# Fitting a minibinder to a pentatricopeptide repeat protein

A tyrosine sits on a helix near the C-terminus of our target, a pentatricopeptide repeat-containing protein from Pentapetalae, amid hydrophobic side chains and acidic residues. A 72-residue minibinder lies across this surface with two helices.

Target sequence, possibly one domain of the protein: MVEHGCTIDVSIYGALITGFCQNERLEEAQGLVHHMKERGMSPSEDIYNSLLDCCCKLGVYAEAVRLVDVMVENGLLPLLESYKLLVCGLYIEGSNEKAKAVFHGVLSCGYNYDEVAWKVLIDGLLKRDLVDECSELLDIMEEKGCQPNPQTYSLLIEGLERT

Starting binder: SRLKFLRRLYPEVREYHREVRAYLRSGGKIPPEFPFPPEKAEEWARLFAEQLERLEELIEKQEERERRRRGQ

Here is the predicted structure of the unmutated complex.
Amino acid sequence: MVEHGCTIDVSIYGALITGFCQNERLEEAQGLVHHMKERGMSPSEDIYNSLLDCCCKLGVYAEAVRLVDVMVENGLLPLLESYKLLVCGLYIEGSNEKAKAVFHGVLSCGYNYDEVAWKVLIDGLLKRDLVDECSELLDIMEEKGCQPNPQTYSLLIEGLERT
Amino acid sequence: SRLKFLRRLYPEVREYHREVRAYLRSGGKIPPEFPFPPEKAEEWARLFAEQLERLEELIEKQEERERRRRGQ
């Protein structure tokens, strides 16, 4: 039972939007975000991340990229799992330059570089057999001085052992 | 390709191994140019040696697969 209207309006939007995202009802979630904004409320980081996750899982990558751009512009942090799905999805659909642009954004977010390598390179790209793409992004990390520590190279080798 | 990536990794791991071994041989006087925990130096030296051996095996295996593919 919700009895405190001022704070509940934001919480109710969050619950409904998250529920729609969890049921893959993206257009309805977007509609609620629109209504929320019309009432002068800004979506929270959690709401944006729910939308982003939904877009990535549905393969709506153009909208996912737009959401990432909006989040970053507003100082909000996209989840690393969502970045993984987005980078991998963009590569799979052949949008290599967009995938690299998104990855540059990952490196600017403040995530630990070992977590980035494990999540995006190993758990994302190598598990999907996107080996050339993995090498390319590791080169980007090294070029920017964002190298993972040497122990992470053991994990890369393990990921490459799959046939 | 997998072979290209393996060949790319090998020199980097070799350099890490060389730097940790130089650190150990110097009694801690020549630090690696990458961050590492000094108390784990012997552990990391062993790890890198194992990684190099594994990389050599994977590279040879992949080179043989590539030769077989070209021979068709």
């Amino acid at each position: 039972m919700v009895e405190h209207g001022c704070t509940i309006d934001v919480s109710i939007y969050g619950a409904l939007i998250t529920g729609f995202c969890q049921n893959e009802r993206l257009e309805e979630a977007q509609g609620l975000v629109h209504h929320m904004k019309e009432r002068g409320m800004s979506p929270s980081e959690d709401i944006y991340n729910s939308l982003l996750d939904c877009c990535c899982k549905l393969g709506v990558y153009a909208e996912a990229v737009r959401l990432v751009d909006v989040m970053v512009e507003n100082g909000l942090l996209p989840l690393l799992e969502s970045y993984k799905l987005l980078v991998c999805g963009l590569y799979i659909e052949g949008s290599n330059e967009k995938a690299k642009a998104v990855f540059h954004g990952v490196l600017s977010c403040g995530y630990n570089y070992d977590e980035v390598a494990w999540k995006v390179l190993i758990d994302g790209l190598l598990k999907r057999d996107l080996v050339d793409e993995c090498s390319e992004l590791l080169d980007i990390m090294e070029e920017k001085g964002c190298q993972p520590n040497p122990q992470t190279y053991s994990l890369l080798i393990e990921g490459l052992e799959r046939t | 390709s997998r072979l290209k990536f393996l060949r790319r990794l090998y020199p980097e791991v070799r350099e890490y191994h060389r730097e940790v071994r130089a650190y150990l041989r110097s009694g801690g006087k020549i630090p690696p140019e990458f961050p590492f925990p000094p108390e784990k130096a012997e552990e990391w030296a062993r790890l890198f040696a194992e990684q190099l051996e594994r990389l050599e095996e994977l590279i040879e295996k992949q080179e043989e697969r590539e030769r077989r593919r070209r021979g068709q």

Every structure and outcome here comes from computational prediction, and none has been checked at the bench. The tyrosine is the target's Tyr153. Each variant is built on the best design so far, the template, and compared with it.

## F5V

The binder's Phe5, on helix 1, nestles among the target's Val131, Cys134, Ser135, Leu138 and Leu160. Set against the template, the F5V variant is predicted to be a far weaker binder. It finds no reliable placement on the target. Valine is hydrophobic too, but probably too short to fill the space the ring occupies.

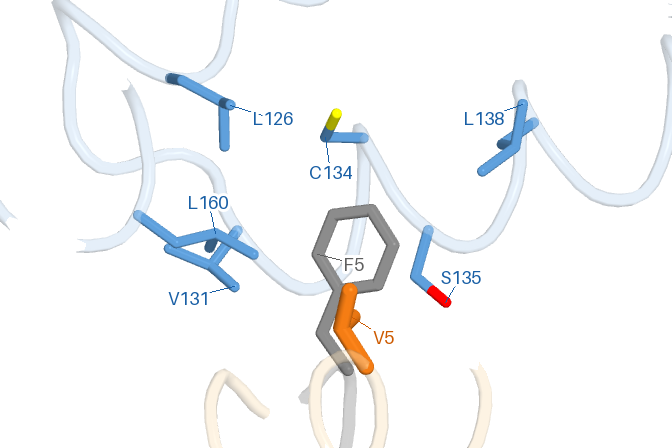
F5V laid onto the template's pose near target Val131, Cys134, Leu138 and Leu160, with the old side chain gray, the new one orange and target residues blue. Dashes in these pictures mark polar contacts in a single prediction; only those that persist from model to model count as bonds in the text.

## H17R

The binder's His17, further along helix 1, has no lasting contact with the target. When H17R is introduced, the modelled complex is about as tight as before. Arginine makes no steady contact either, which likely explains the indifference. The template stays.

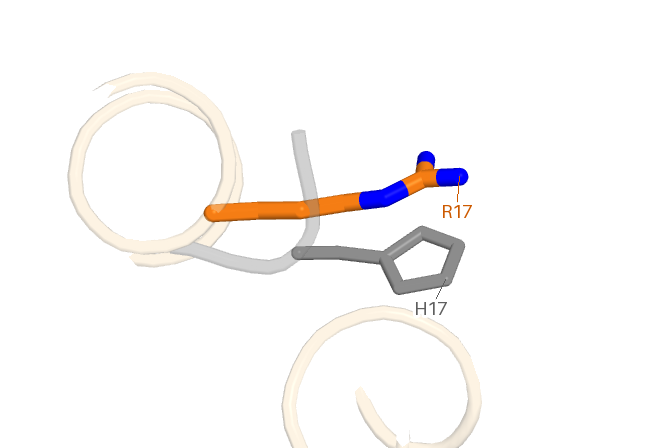
H17R, with no target residue near enough to draw.

## F5N and R65Q

One swap replaces the binder's Phe5 in its largely hydrophobic pocket, and the other replaces Arg65, on helix 2 and clear of the target. The prediction is severely impaired binding, with no trustworthy pose. Small, polar asparagine is the natural suspect given the valine result, though the swaps are not separated.

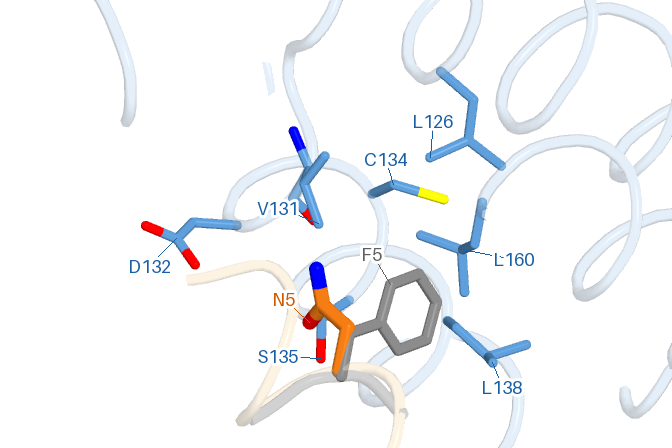
F5N laid onto the template's pose, near target Val131, Cys134, Ser135, Leu138 and Leu160.

## Y16F and W44Y

The binder's Tyr16, on helix 1, rests against target Pro150 and Tyr153, while Trp44, on helix 2, covers target Pro150 and Gln151. Under Y16F and W44Y, the interface is expected to become stronger. Phe16 now meets target Gln147 and Tyr153, and Tyr44 keeps Pro150. Slightly trimmed aromatics may settle better around the proline, but neither swap can take the credit alone. Both enter the template.

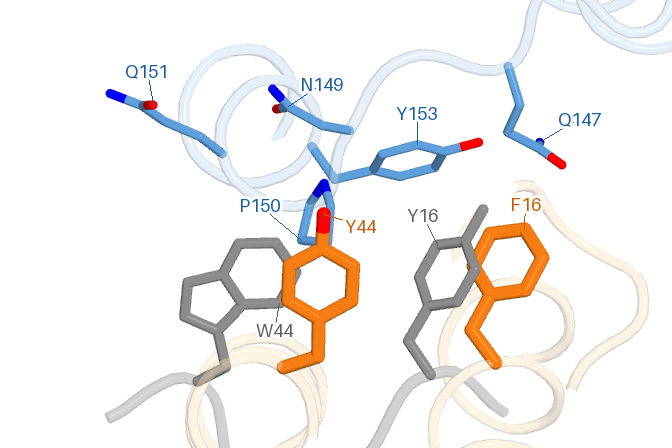
Y16F and W44Y beside target Gln147, Pro150, Gln151 and Tyr153.

## S1Y and R8L

The binder's Ser1 makes a backbone hydrogen bond to target Asp132. Its Arg8, on helix 1, leans on target Leu138 and forms salt bridges with Asp139 and Glu142. This variant is a much weaker predicted binder than the template. The pose changes: Tyr1 lands by target Thr7, Ile8, His35 and Arg39, and Leu8 has no steady partner. Losing the salt bridges plausibly loosens the original site, though the tyrosine may contribute.

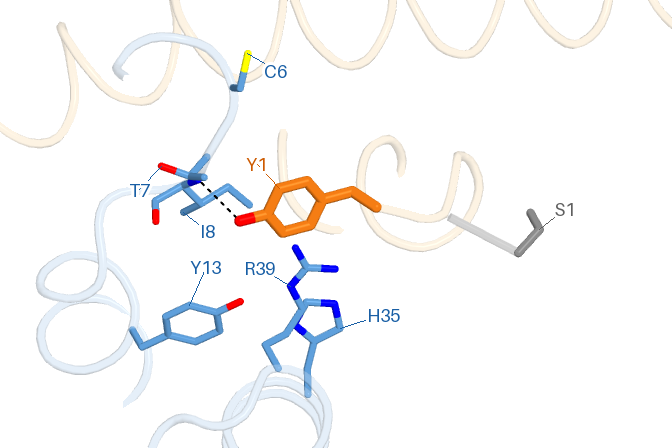
S1Y, with the old binder laid onto the new pose, near target Thr7, Ile8, His35 and Arg39.

## R2D and L47M

In the template, the binder's Arg2 pairs with target Asp129, touches Val131, Arg162 and Thr163, and hydrogen-bonds to the backbone of Leu160 and Arg162. Binder Leu47, on helix 2, touches target Pro150. With R2D and L47M, the computed complex is essentially no tighter or looser. Asp2 keeps Val131 but faces the like charge of Asp129, while Met47 and binder Tyr44 reach target Gln151. Arg2's polar contacts seem dispensable, unless the other swap compensates. Neither is kept.

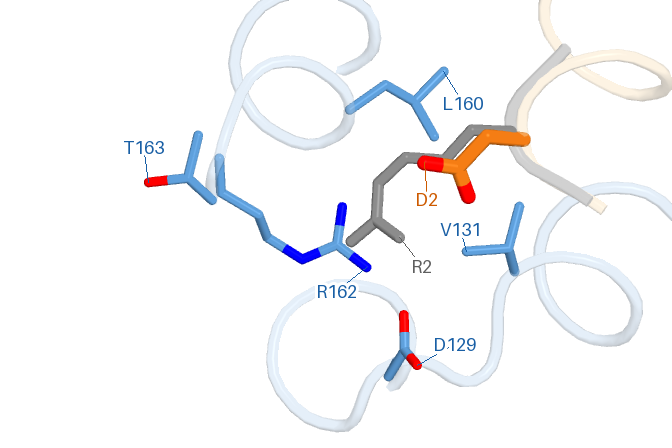
R2D near target Asp129, Val131, Leu160, Arg162 and Thr163.

## R8E and F48N

Here the binder's Arg8, partner of target Asp139 and Glu142, changes along with Phe48, which lies against target Pro150 from helix 2. Binding is predicted to be impaired. Glu8 hydrogen-bonds to target Ser135 but sits near Asp139, Asn48 only grazes Pro150, and binder Phe16 loses target Tyr153. Charge repulsion and lost hydrophobic cover could both contribute.

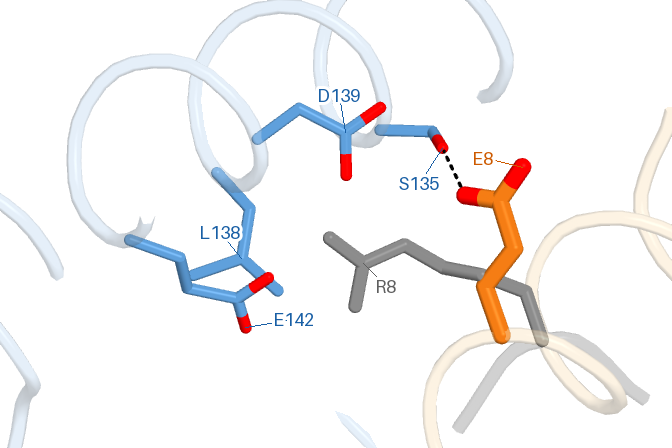
R8E facing target Ser135, Leu138, Asp139 and Glu142.

## P11S

The binder's Pro11 lies within helix 1, without a steady target contact. Under P11S, the modelled interface grows stronger. Ser11 also stays off the target, but binder Arg8 gains hydrogen bonds to target Ser135 and binder Arg54 settles against target Ile157, while Arg2 gives up its salt bridge. Proline lacks the amide hydrogen a helix normally uses, so removing it may let the helix seat better. P11S joins the template.

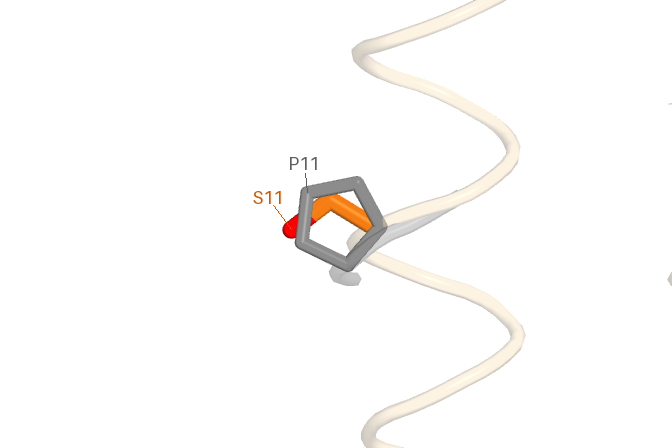
P11S, with no target residue within drawing range.

## E12Q and L58F

The binder's Glu12, on helix 1, touches and hydrogen-bonds to target Tyr153, despite the like charge of nearby Glu142. Binder Leu58, on helix 2, contacts target Leu160 and Glu161. Compared with the template, the E12Q and L58F variant is expected to bind far more weakly. Gln12 still touches Tyr153 but drops the hydrogen bond, Phe58 keeps leucine's partners, and binder Arg8 loses its bond to the target's Ser135 backbone. The Tyr153 bond may be worth more than relief from repulsion, or the ring at 58 may be too bulky.

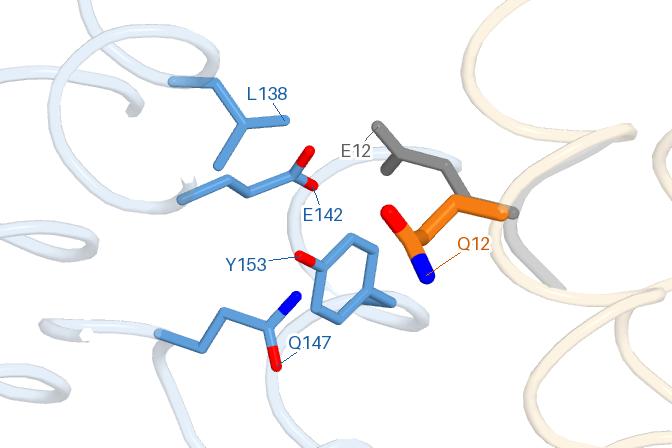
E12Q near target Leu138, Glu142, Gln147 and Tyr153.

## F5W and F48Y

Both binder rings grow: Phe5 in the pocket by target Val131 and Leu160, and Phe48 on target Pro150. When these swaps are introduced, the predicted complex is much weaker. The new rings keep the same partners, yet binder Arg8 loses target Leu138 and the Ser135 backbone, and binder Glu12 loses its hydrogen bond to target Tyr153. Tryptophan may wedge helix 1 out of place, although Tyr48 could share the blame.

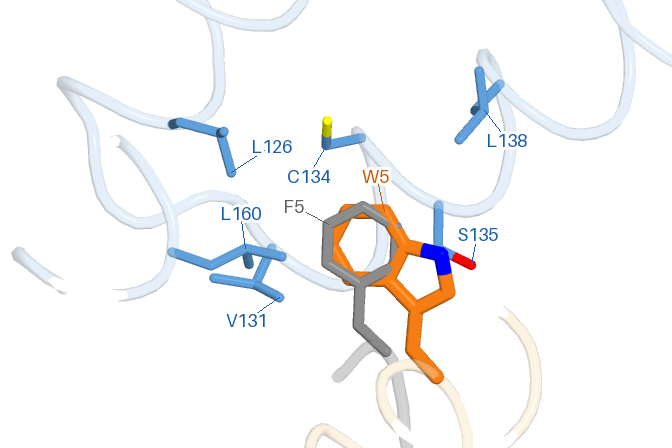
F5W among target Val131, Cys134, Ser135, Leu138 and Leu160.

## E12A and L47F

The binder's Glu12 is bonded to target Tyr153, and its Leu47 now touches target Pro150 and Gln151. The calculation for E12A and L47F points to greatly impaired binding. Ala12 touches Tyr153 but cannot hydrogen-bond to it. Phe47 shifts to target Gln151 and Ser154, and binder Gln51 loses its hydrogen bond to that serine. Either missing bond could matter.

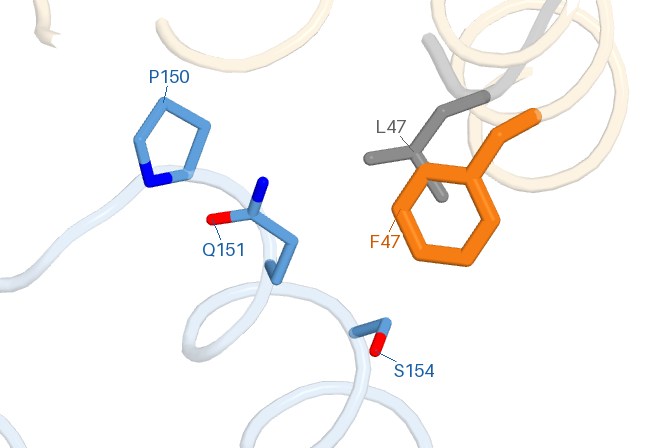
L47F beside target Pro150, Gln151 and Ser154.

## R2Y and L47I

The binder's Arg2 now hydrogen-bonds to target Thr163 and the Leu160 backbone, while Leu47 lies against target Pro150 and Gln151. Under R2Y and L47I, the interface should become neither stronger nor weaker by prediction. Tyr2 keeps the backbone bond and rests on Leu160, and Ile47 retains Pro150. Both positions appear to have some latitude. The template is unchanged.

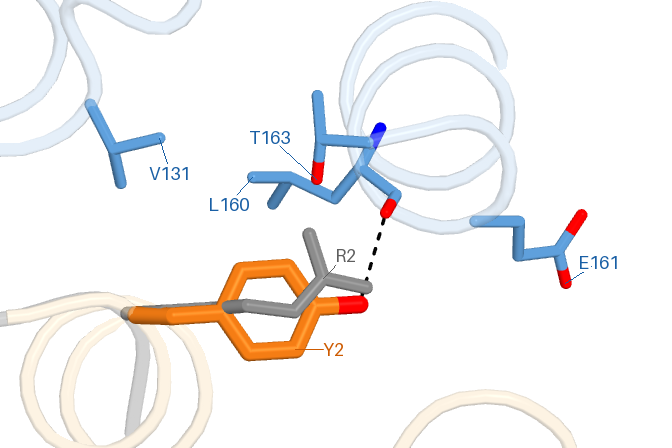
R2Y near target Val131, Leu160, Glu161 and Thr163.

## R2M and F48M

Methionine replaces both the binder's Arg2, bonded to target Leu160 and Thr163, and its Phe48, on target Pro150. In the model, this variant is about the template's equal as a binder. Met2 trades hydrogen bonds for nonpolar contact with target Val131 and Leu160, and Met48 still covers Pro150. Hydrophobic cover may be enough at 48, with no need for a ring. Neither swap is carried forward.

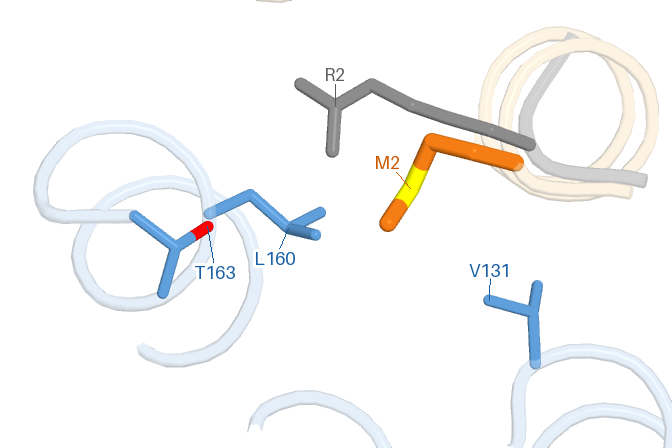
R2M near target Val131, Leu160 and Thr163.

## S1G and H17R

The binder's Ser1 holds target Asp132 through a backbone hydrogen bond, and His17 remains off the interface. With S1G and H17R in place, the computed complex is tighter. Gly1 keeps the same bond and Arg17 has no steady partner, so the contacts do not explain the gain. H17R alone was neutral on an earlier template, which hints at the glycine without proving it. Both swaps enter the template.

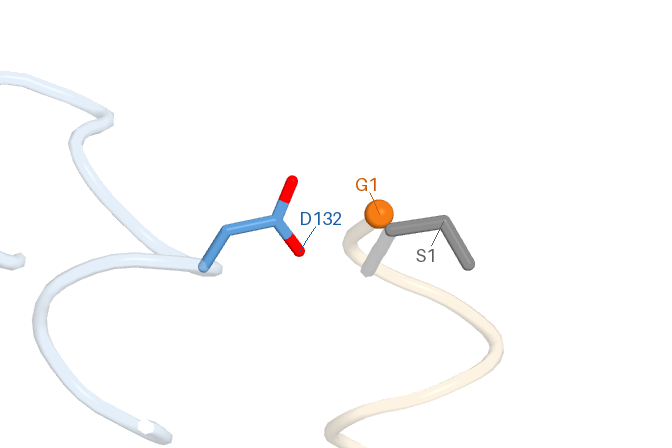
S1G beside target Asp132.

## E12F and Q51W

The binder's Glu12 bonds to target Tyr153. Its Gln51, on helix 2, hydrogen-bonds to target Ser154 and the Pro150 backbone and touches Ile157. Modelling of E12F and Q51W gives sharply impaired binding, and no dependable pose emerges. Large aromatics probably crowd this region and disrupt its hydrogen bonds, though their separate effects are unknown.

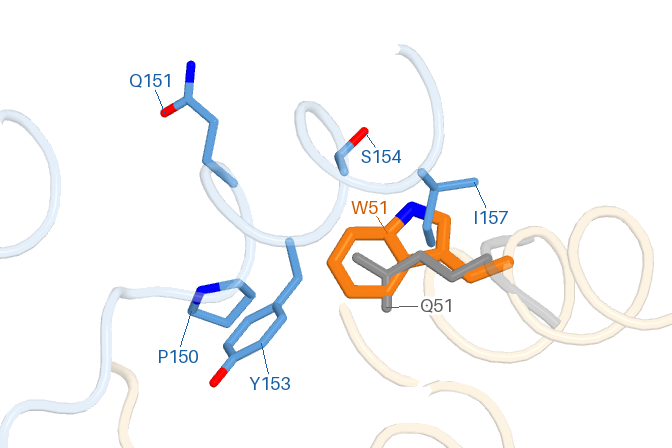
Q51W near target Pro150, Tyr153, Ser154 and Ile157.

## G1R and R8Y

The binder's Gly1 bonds to target Asp132, and Arg8 engages target Ser135, Leu138, Asp139 and Glu142. Under G1R and R8Y, the predicted interface becomes far weaker. Arg1 merely brushes Asp132. Tyr8 hydrogen-bonds to Asp139 and Glu142, but binder Glu12 loses target Tyr153. A neutral hydroxyl is probably a poor substitute for a positive charge here, although position 1 also loses its bond.

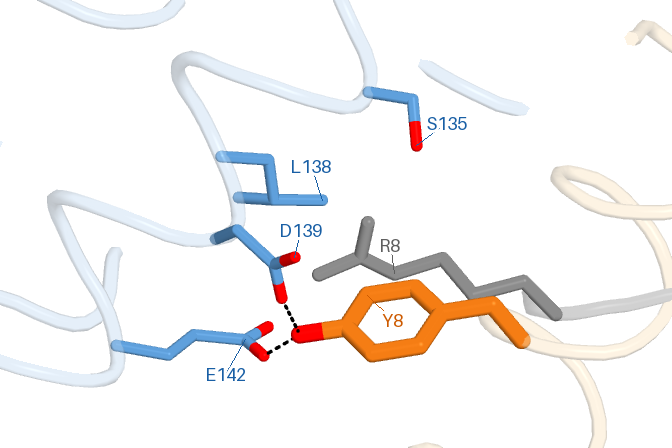
R8Y facing target Ser135, Leu138, Asp139 and Glu142.

## F5Y and F16L

The binder's Phe5 occupies the pocket lined by target Val131, Leu138 and Leu160, and Phe16 rests on target Tyr153. Against the template, this variant is a much weaker binder in the prediction. Tyr5 reaches target Leu126 but loses Leu138. Leu16 keeps Tyr153, though binder Glu12 no longer lies against that ring. A hydroxyl may sit badly in the pocket, or leucine may cover Tyr153 less well.

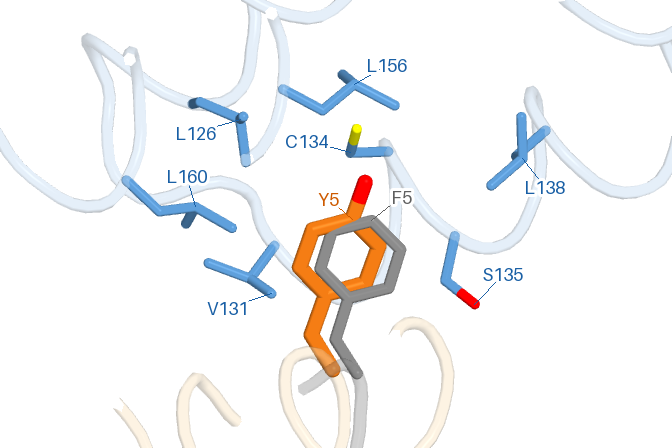
F5Y among target Leu126, Val131, Cys134, Leu138 and Leu160.

## What the target wants

The best design carries S1G, P11S, Y16F, H17R and W44Y, and is predicted to bind far better than the start, with a confidently modelled interface.

Final binder: GRLKFLRRLYSEVREFRREVRAYLRSGGKIPPEFPFPPEKAEEYARLFAEQLERLEELIEKQEERERRRRGQ

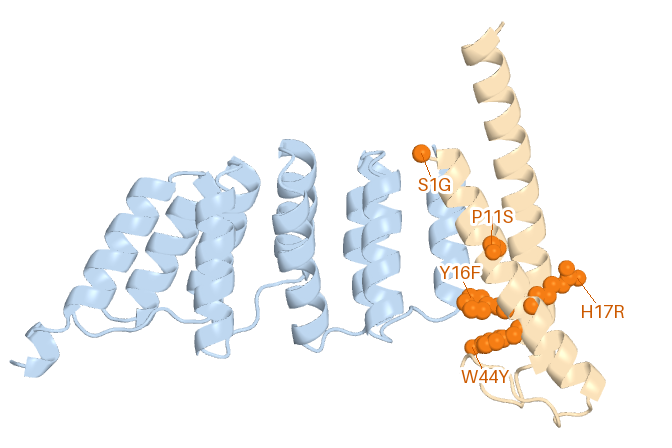
The final complex, with the target pale blue, the binder pale orange and side chains that differ from the start as orange spheres.

On binder helix 1, the predictions favor phenylalanine at 5 for the pocket around target Val131, Leu138 and Leu160, arginine at 8 for Asp139 and Glu142, and glutamate at 12 to hydrogen-bond to Tyr153. Every variant altering one of these fares worse, though only F5V does so as a lone swap. They also favor serine over proline at 11, and glycine at 1 in the company of Arg17.

Around target Pro150 and Tyr153, they favor binder Phe16 with Tyr44, a medium-sized aliphatic residue at 47, and phenylalanine or methionine at 48. Binder Gln51 supplies hydrogen bonds by target Ser154, while Leu55 and Leu58 cover target Ile157 and Leu160. Position 2 tolerates varied chemistry.

The models argue against shrinking, enlarging or adding polarity to the binder's Phe5, and against removing the positive charge at 8. On the evidence of paired swaps only, they also discourage bulky side chains at 1, aromatics at 12, 47, 51 and 58, and polar groups at 48.